Mutating a helical minibinder against a Collinsella aerofaciens SMI1/KNR4 family protein

A phenylalanine on a strand marked the binding site on this target, an SMI1/KNR4 family protein from Collinsella aerofaciens. Around it lay isoleucine, valine and methionine side chains, with an aspartate and an arginine on nearby loops.

Target sequence: MSDVYQGLSGLPNFRCLGAADSGAITEAEAKLGLSFSKEYRSYLESCSFASVNGHELTGICKSPRLDVVGATRAERGNWPDIDPAWYVLERTGVDGIVAWQDADGIVYFSIPGSGYMVVCDSLLEYVKR

Starting binder: QNEIKKIIKTLKKNLKILLKFYRKYKKLLNKSANKDAVKPILIMAIEMILQTKRLIKYYEEEAKAQQ

Co-folded model of the target and the binder:
Amino acid sequence: MSDVYQGLSGLPNFRCLGAADSGAITEAEAKLGLSFSKEYRSYLESCSFASVNGHELTGICKSPRLDVVGATRAERGNWPDIDPAWYVLERTGVDGIVAWQDADGIVYFSIPGSGYMVVCDSLLEYVKR
Amino acid sequence: QNEIKKIIKTLKKNLKILLKFYRKYKKLLNKSANKDAVKPILIMAIEMILQTKRLIKYYEEEAKAQQ
Repeated sequence: MSDVYQGLSGLPNFRCLGAADSGAITEAEAKLGLSFSKEYRSYLESCSFASVNGHELTGICKSPRLDVVGATRAERGNWPDIDPAWYVLERTGVDGIVAWQDADGIVYFSIPGSGYMVVCDSLLEYVKR
Repeated sequence: QNEIKKIIKTLKKNLKILLKFYRKYKKLLNKSANKDAVKPILIMAIEMILQTKRLIKYYEEEAKAQQ
């Protein structure tokens, strides 16, 4: 049981679907042309999708809204200047704000009309907020 | 039941105030020469809006369960 899963499972309203296949995770990285952070990959290895503490995270799933490849491709269309190494961590549902993550685990908001800014430096810290 | 409805009403009022605050600081960020001073305030406002929306959802579900 991973440290990421352990941290997520200790937070309120944790719900998790079964682990994503390792091949599917690697394929998602290839389709997006980027590397997932160690933390995000570990999360997918435990949960193909999770919701926790009011957050609805992307993952490897059939829903295009929540699938990390689908969500990232869609939001790259909305944010044409976004760093191509960033993948969508969560679509917040507030003012079109999107939470992105990079391979180092740093979490960013993109805010319509106001650009991009660092929020925090891990998935676990992000979902505690 | 009546208490839950009062809580929801207060949270919705607070949400409106937070959205006004967010919009004010979003405009300030766009105008400010010192964007680094404004960014943390804006992030805090976004987080407070999200948390308020989660609480409204929680209490709305609680109110349905008590019908």

All structures and effects on binding described here were inferred by computation, and none was observed experimentally. Helix 1 of the starting binder reached the target loops around Asp95 and Ser114, while helix 2 lay across the strands. Each round mutated the incumbent, meaning the best design up to that point.

Round 1 made L50M in helix 2, where the leucine had rested against target Val94. The calculation favored it, and it became the incumbent. Met50 lay against target Thr92, and binder Lys53 gained a hydrogen bond to the backbone of target Gly93. The longer, unbranched side chain probably followed this loop more easily.

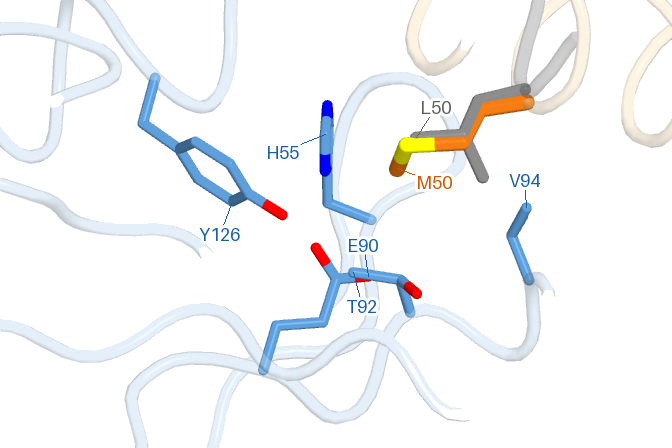
L50M near target Thr92 and Val94, with the old side chain in gray, the new one in orange and target residues in blue. The close-ups each come from a single predicted structure, whose polar contacts are dashed; some don't hold up in repeat predictions, and the text doesn't count them.

Round 2 tried E47F in helix 2, replacing a glutamate that formed a salt bridge with target Arg129. This was predicted to be beneficial and was carried forward. The ring kept contact with Arg129 and also reached target His55, Phe109, Val119 and Tyr126. Covering this largely aromatic patch was apparently worth more than the charge pair.

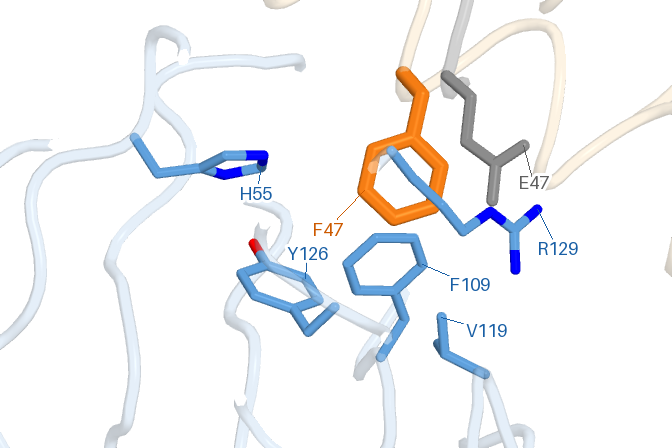
E47F among target His55, Phe109, Val119, Tyr126 and Arg129.

Round 3 introduced L42T at a helix 2 leucine that only grazed target Ile111 and Met117. The mutation was predicted to be neutral, so the incumbent stayed. Threonine made no lasting contact, which suggested that the leucine had contributed little.

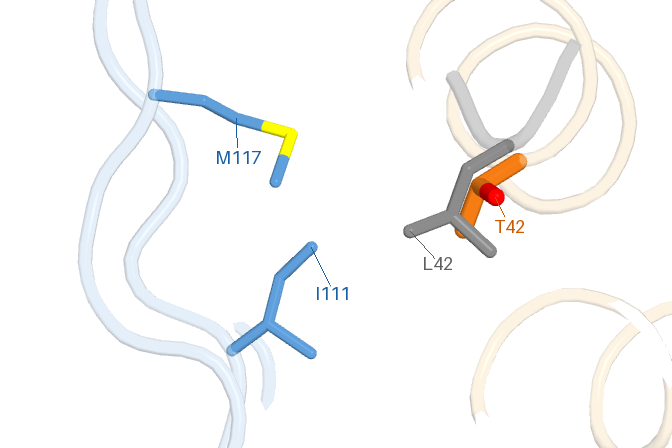
L42T beside target Ile111 and Met117.

Round 4 moved to helix 1 with K26Q. The lysine had formed a salt bridge with target Asp95, leaned on Ile111 and hydrogen-bonded to the backbone of Pro112. Affinity was expected to stay about the same, and the lysine was retained. Glutamine kept the backbone bond and added one to target Ser114, perhaps offsetting the lost contacts.

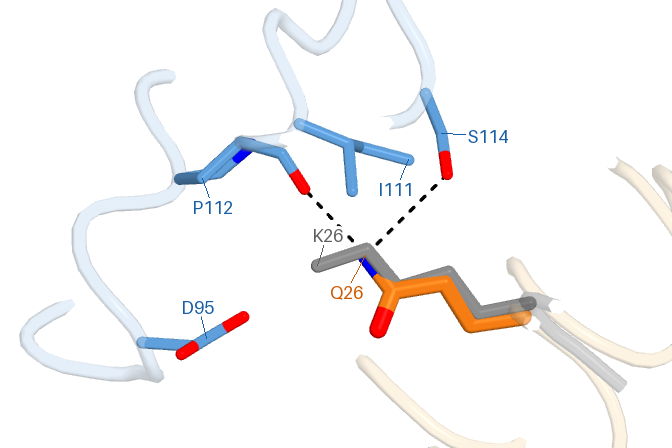
K26Q with target Asp95, Ile111, Pro112 and Ser114.

Round 5 combined F47D and M50L. Binder Phe47 had covered the aromatic patch, and Met50 had touched target Thr92 and Val94. The pair was predicted to destabilize the complex and was dropped. Asp47 made only a salt bridge with target Arg129. Leu50 kept both loop contacts, while binder Lys53 traded its bond to target Gly93 for contact with Val94. Losing the ring was a likely cost, but the return to leucine may have contributed too.

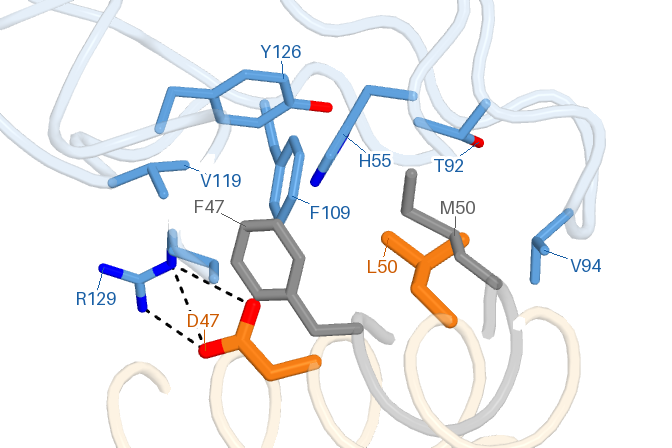
F47D and M50L with target Thr92, Val94, Phe109, Tyr126 and Arg129.

Round 6 reversed a charge with K39E, at a helix 2 lysine lying against target Met117. The calculation had no real preference, leaving the incumbent in place. Glutamate touched the same methionine, so the contact probably depended on the side chain's carbons more than its charge.

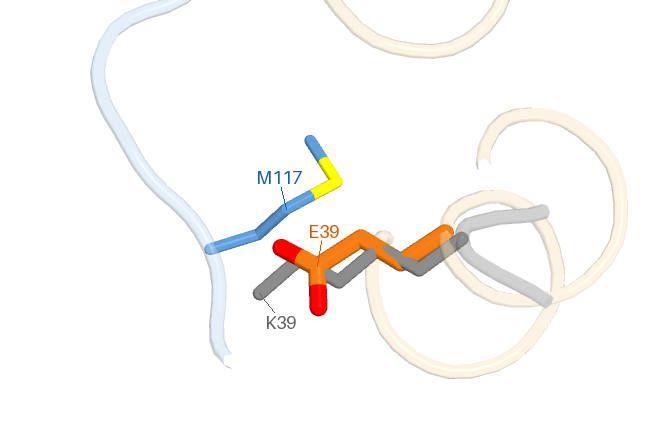
K39E next to target Met117.

Round 7 paired Y22S with R54E. In helix 1, Tyr22 had hydrogen-bonded to target Asp95 and rested on it and Ile97; in helix 2, Arg54 had touched target Gly54. The combination was predicted to be deleterious and was discarded. Ser22 hardly reached Asp95, whose salt bridge passed from binder Lys26 to Arg23, while Glu54 still met the glycine. The missing tyrosine ring was a plausible cause, though the charge reversal could not be ruled out.

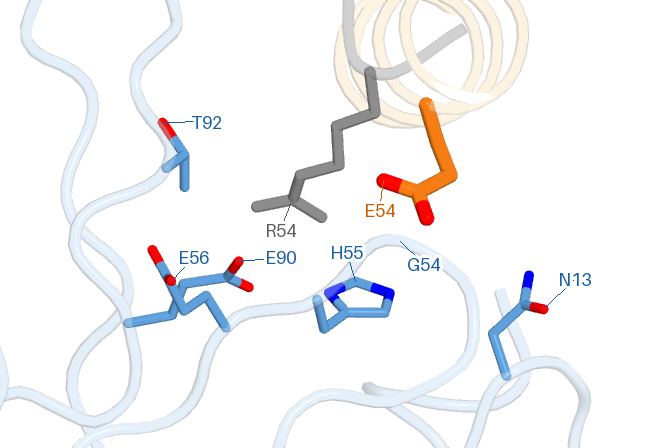
R54E near target Gly54, His55, Glu56 and Glu90.

Round 8 tested L42E, at the leucine loosely touching target Ile111 and Met117. It was expected to reduce affinity sharply and was rejected. Glu42 hydrogen-bonded to target Ser114, but binder Tyr22 and Lys26 both lost their hold on target Asp95, which paired with binder Arg23 instead. A carboxylate beside nonpolar residues may have been costly to desolvate and may have shifted helix 1.

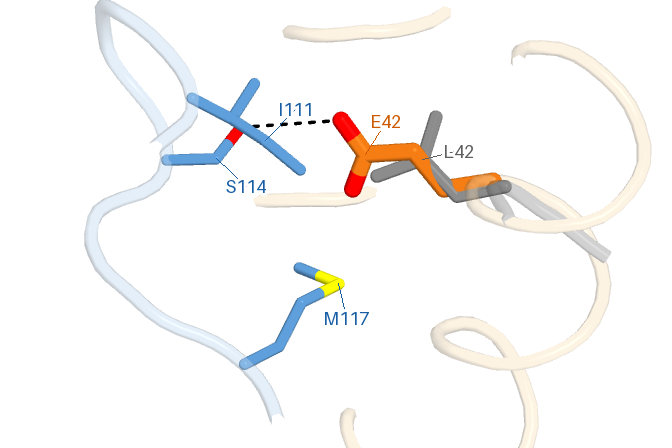
L42E with target Ile111, Ser114 and Met117.

Round 9 enlarged the binder's ring on the aromatic patch with F47W. The calculation disfavored the change, so phenylalanine stayed. Tryptophan retained target Val119, Tyr126 and Arg129 but lost His55 and Phe109, suggesting that the bigger ring could not settle into the same space.

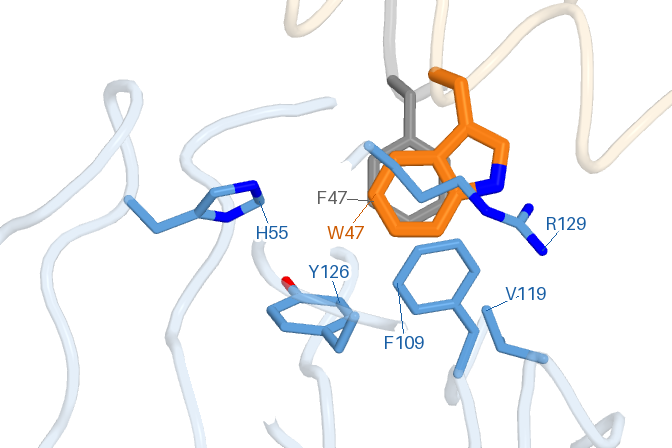
F47W among target His55, Phe109, Val119, Tyr126 and Arg129.

Round 10 made Q51Y in helix 2, where the glutamine had hydrogen-bonded to the backbone of target Asn53. The predicted effect was neutral, and the mutation was not kept. Tyrosine found no stable partner, so that bond was probably worth little.

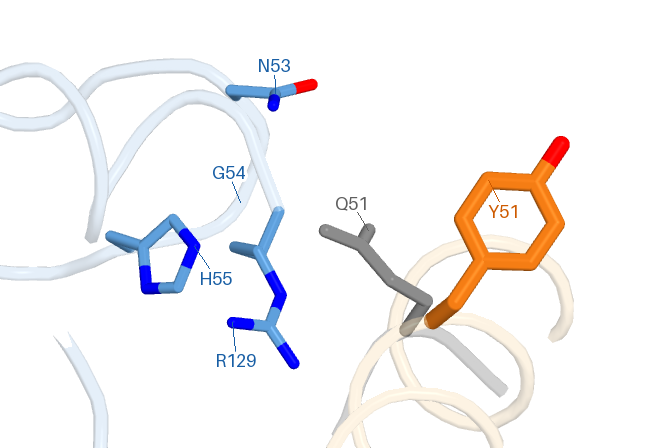
Q51Y near target Asn53, Gly54, His55 and Arg129.

In round 11, N30K replaced a helix 1 asparagine that hydrogen-bonded to target Ser114 and the backbone of Gly113. Computed stability hardly moved, and the incumbent stood. Lysine merely brushed Gly113. Water may have readily replaced the lost bonds at this edge of the site.

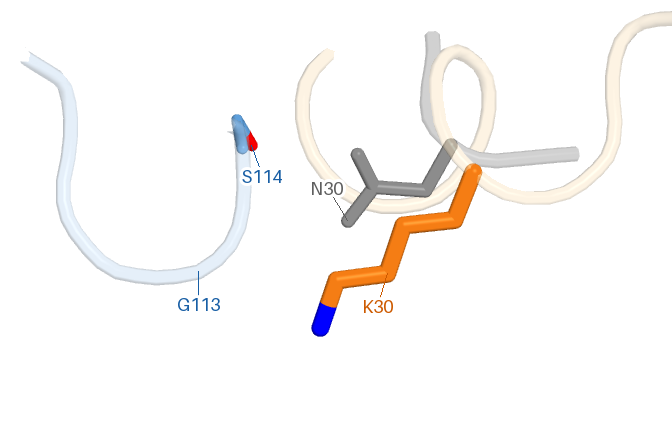
N30K beside target Gly113 and Ser114.

Round 12 brought L42W to the leucine skimming target Ile111 and Met117. This was predicted to be strongly deleterious and was set aside. Tryptophan pressed against both residues, but binder Lys26 lost target Ile111, and binder Ile43 lost target Val119. The added bulk probably wedged its neighbors away from the target.

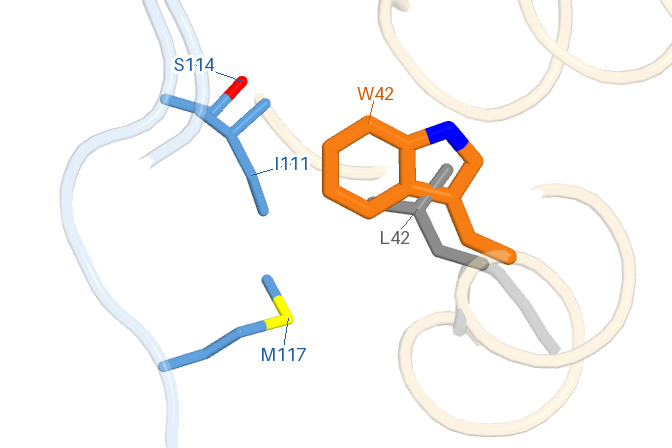
L42W with target Ile111, Ser114 and Met117.

Round 13 joined I43S and M50T in helix 2. Ile43 had sat on target Phe109, Met117 and Val119, and Met50 on target Thr92 and Val94. Together the mutations were expected to reduce affinity, and neither was kept. Both new residues made only glancing contacts. Short polar side chains likely left nonpolar surface uncovered, although the cost could not be divided between them.

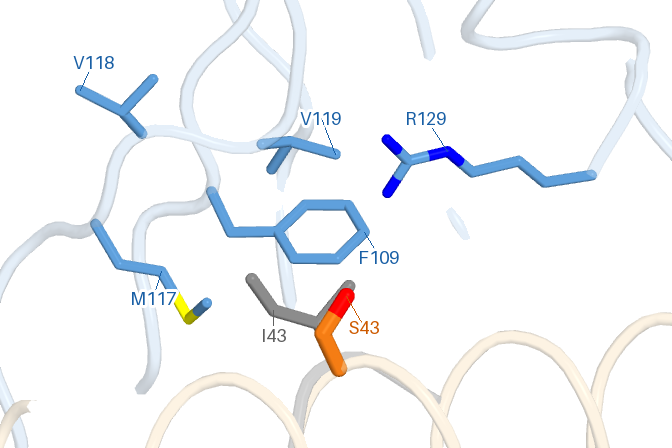
I43S facing target Phe109, Met117 and Val119.

Round 14 combined R54F and K57R in helix 2. Binder Arg54 had touched target Gly54, while Lys57 had no regular partner. The pair was predicted to stabilize the complex and became the incumbent. Phe54 lay against target Asn13 and Gly54, and Arg57 just reached that glycine. A flat ring may suit the backbone that a glycine leaves exposed, but neither mutation was tested alone.

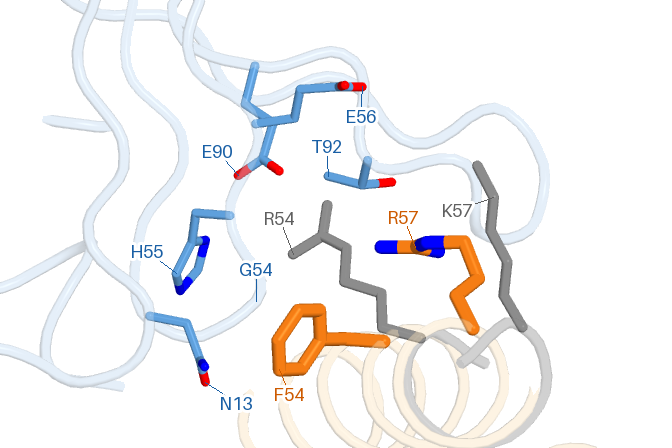
R54F and K57R near target Asn13, Gly54 and His55.

Round 15 tried L29F with I46E. Leu29 in helix 1 had lightly touched target Ser114 and Met117, while Ile46 in helix 2 had nestled among target Ile97, Phe109 and Ile111. The calculation heavily disfavored this variant, and it was dropped. It could not be placed reliably on the target, so its contacts were unknown. Forcing a charge into the hydrophobic center was the likelier problem, but the added ring might also have interfered.

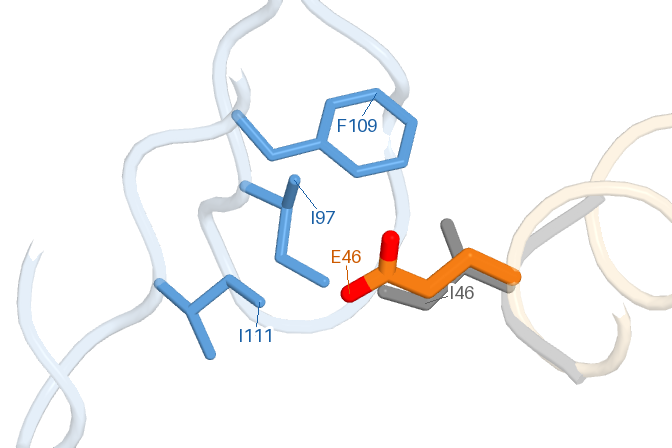
I46E, superimposed on the incumbent's pose, with target Ile97, Phe109 and Ile111.

Round 16 made L42N, again at the leucine bordering target Ile111 and Met117. A loss of affinity was predicted, and leucine stayed. Asparagine kept only a faint contact with Ile111. The contacts did not explain why this differed from threonine, though the more polar amide may have been less suited to nonpolar neighbors.

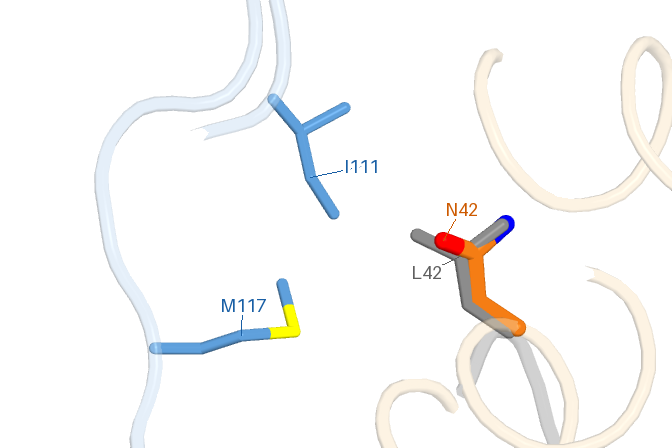
L42N beside target Ile111 and Met117.

Round 17 tested N30A, at an asparagine now hydrogen-bonded only to target Ser114. It was predicted to be neutral and was not adopted. Alanine made no persistent contact, and binder Lys26 slipped off target Ile111. As with N30K, the asparagine's bonding appeared dispensable.

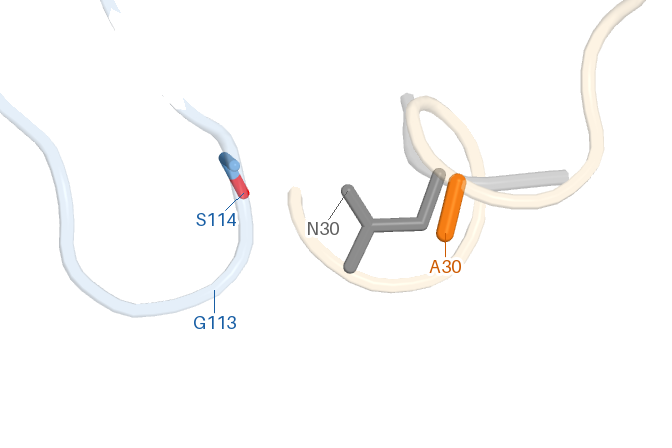
N30A next to target Gly113 and Ser114.

Round 18 paired I43T with F54L. The isoleucine had covered target Phe109, Met117 and Val119, and the phenylalanine had met target Asn13 and Gly54. The variant was disfavored by the calculation and discarded. Thr43 only skimmed the strands, and Leu54 kept the glycine but lost Asn13. Looser packing at either position could have been responsible.

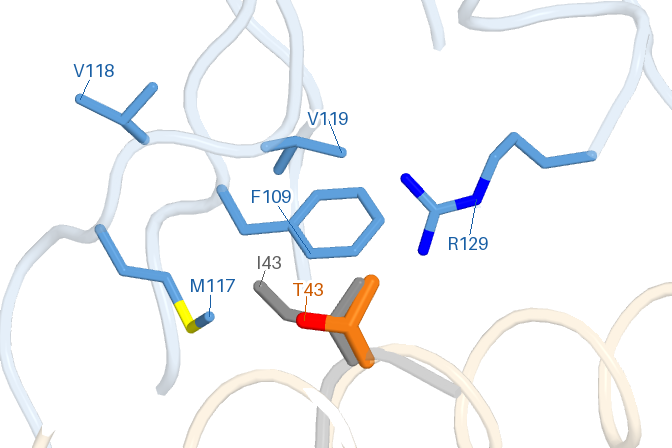
I43T facing target Phe109, Met117, Val119 and Arg129.

Round 19 introduced Y58K at a helix 2 tyrosine in marginal contact with target Asn13. No appreciable change in affinity was expected, and the incumbent remained. Lysine touched Asn13 just as lightly, consistent with a position on the rim of the interface.

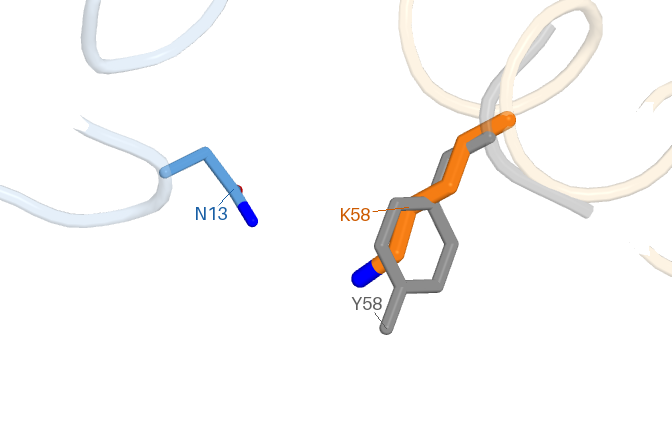
Y58K near target Asn13.

The best design overall came from round 14 and carried L50M, E47F, R54F and K57R. The calculation favored it over the starting binder by a large margin, and its interface was modelled with confidence.

Final binder: QNEIKKIIKTLKKNLKILLKFYRKYKKLLNKSANKDAVKPILIMAIFMIMQTKFLIRYYEEEAKAQQ

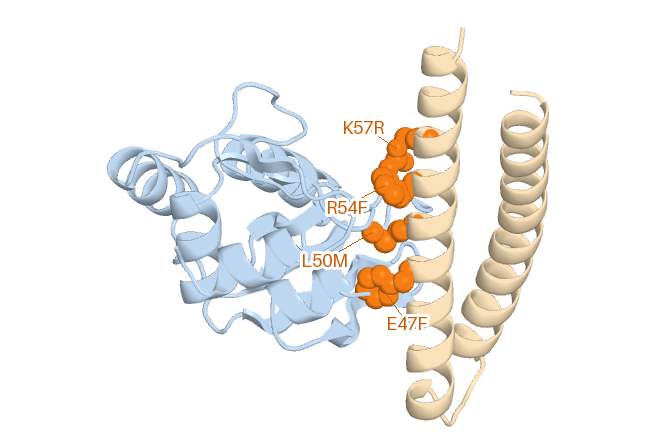
The final complex, with the target in pale blue, the binder in pale orange and side chains that differ from the start as orange spheres.

For this target, the predictions favored a hydrophobic face on binder helix 2. Ile43 and Ile46 covered the strands around target Phe109, phenylalanine at 47 suited the aromatic patch better than glutamate or tryptophan, and methionine at 50 was preferred to leucine beside target Thr92. Support for the two isoleucines came only from paired mutations, as did that for binder Phe54 with Arg57, and for binder Tyr22 against target Asp95 and Ile97.

Binder positions 26, 30, 39, 51 and 58 tolerated the substitutions tried. Position 42 accepted leucine or threonine, but asparagine was disfavored, and glutamate and tryptophan strongly so, despite the leucine's sparse contacts. Elsewhere, the predictions favored keeping the nonpolar face intact and avoiding short polar or acidic side chains at binder positions 43, 46, 47 and 50, even where one offered a salt bridge.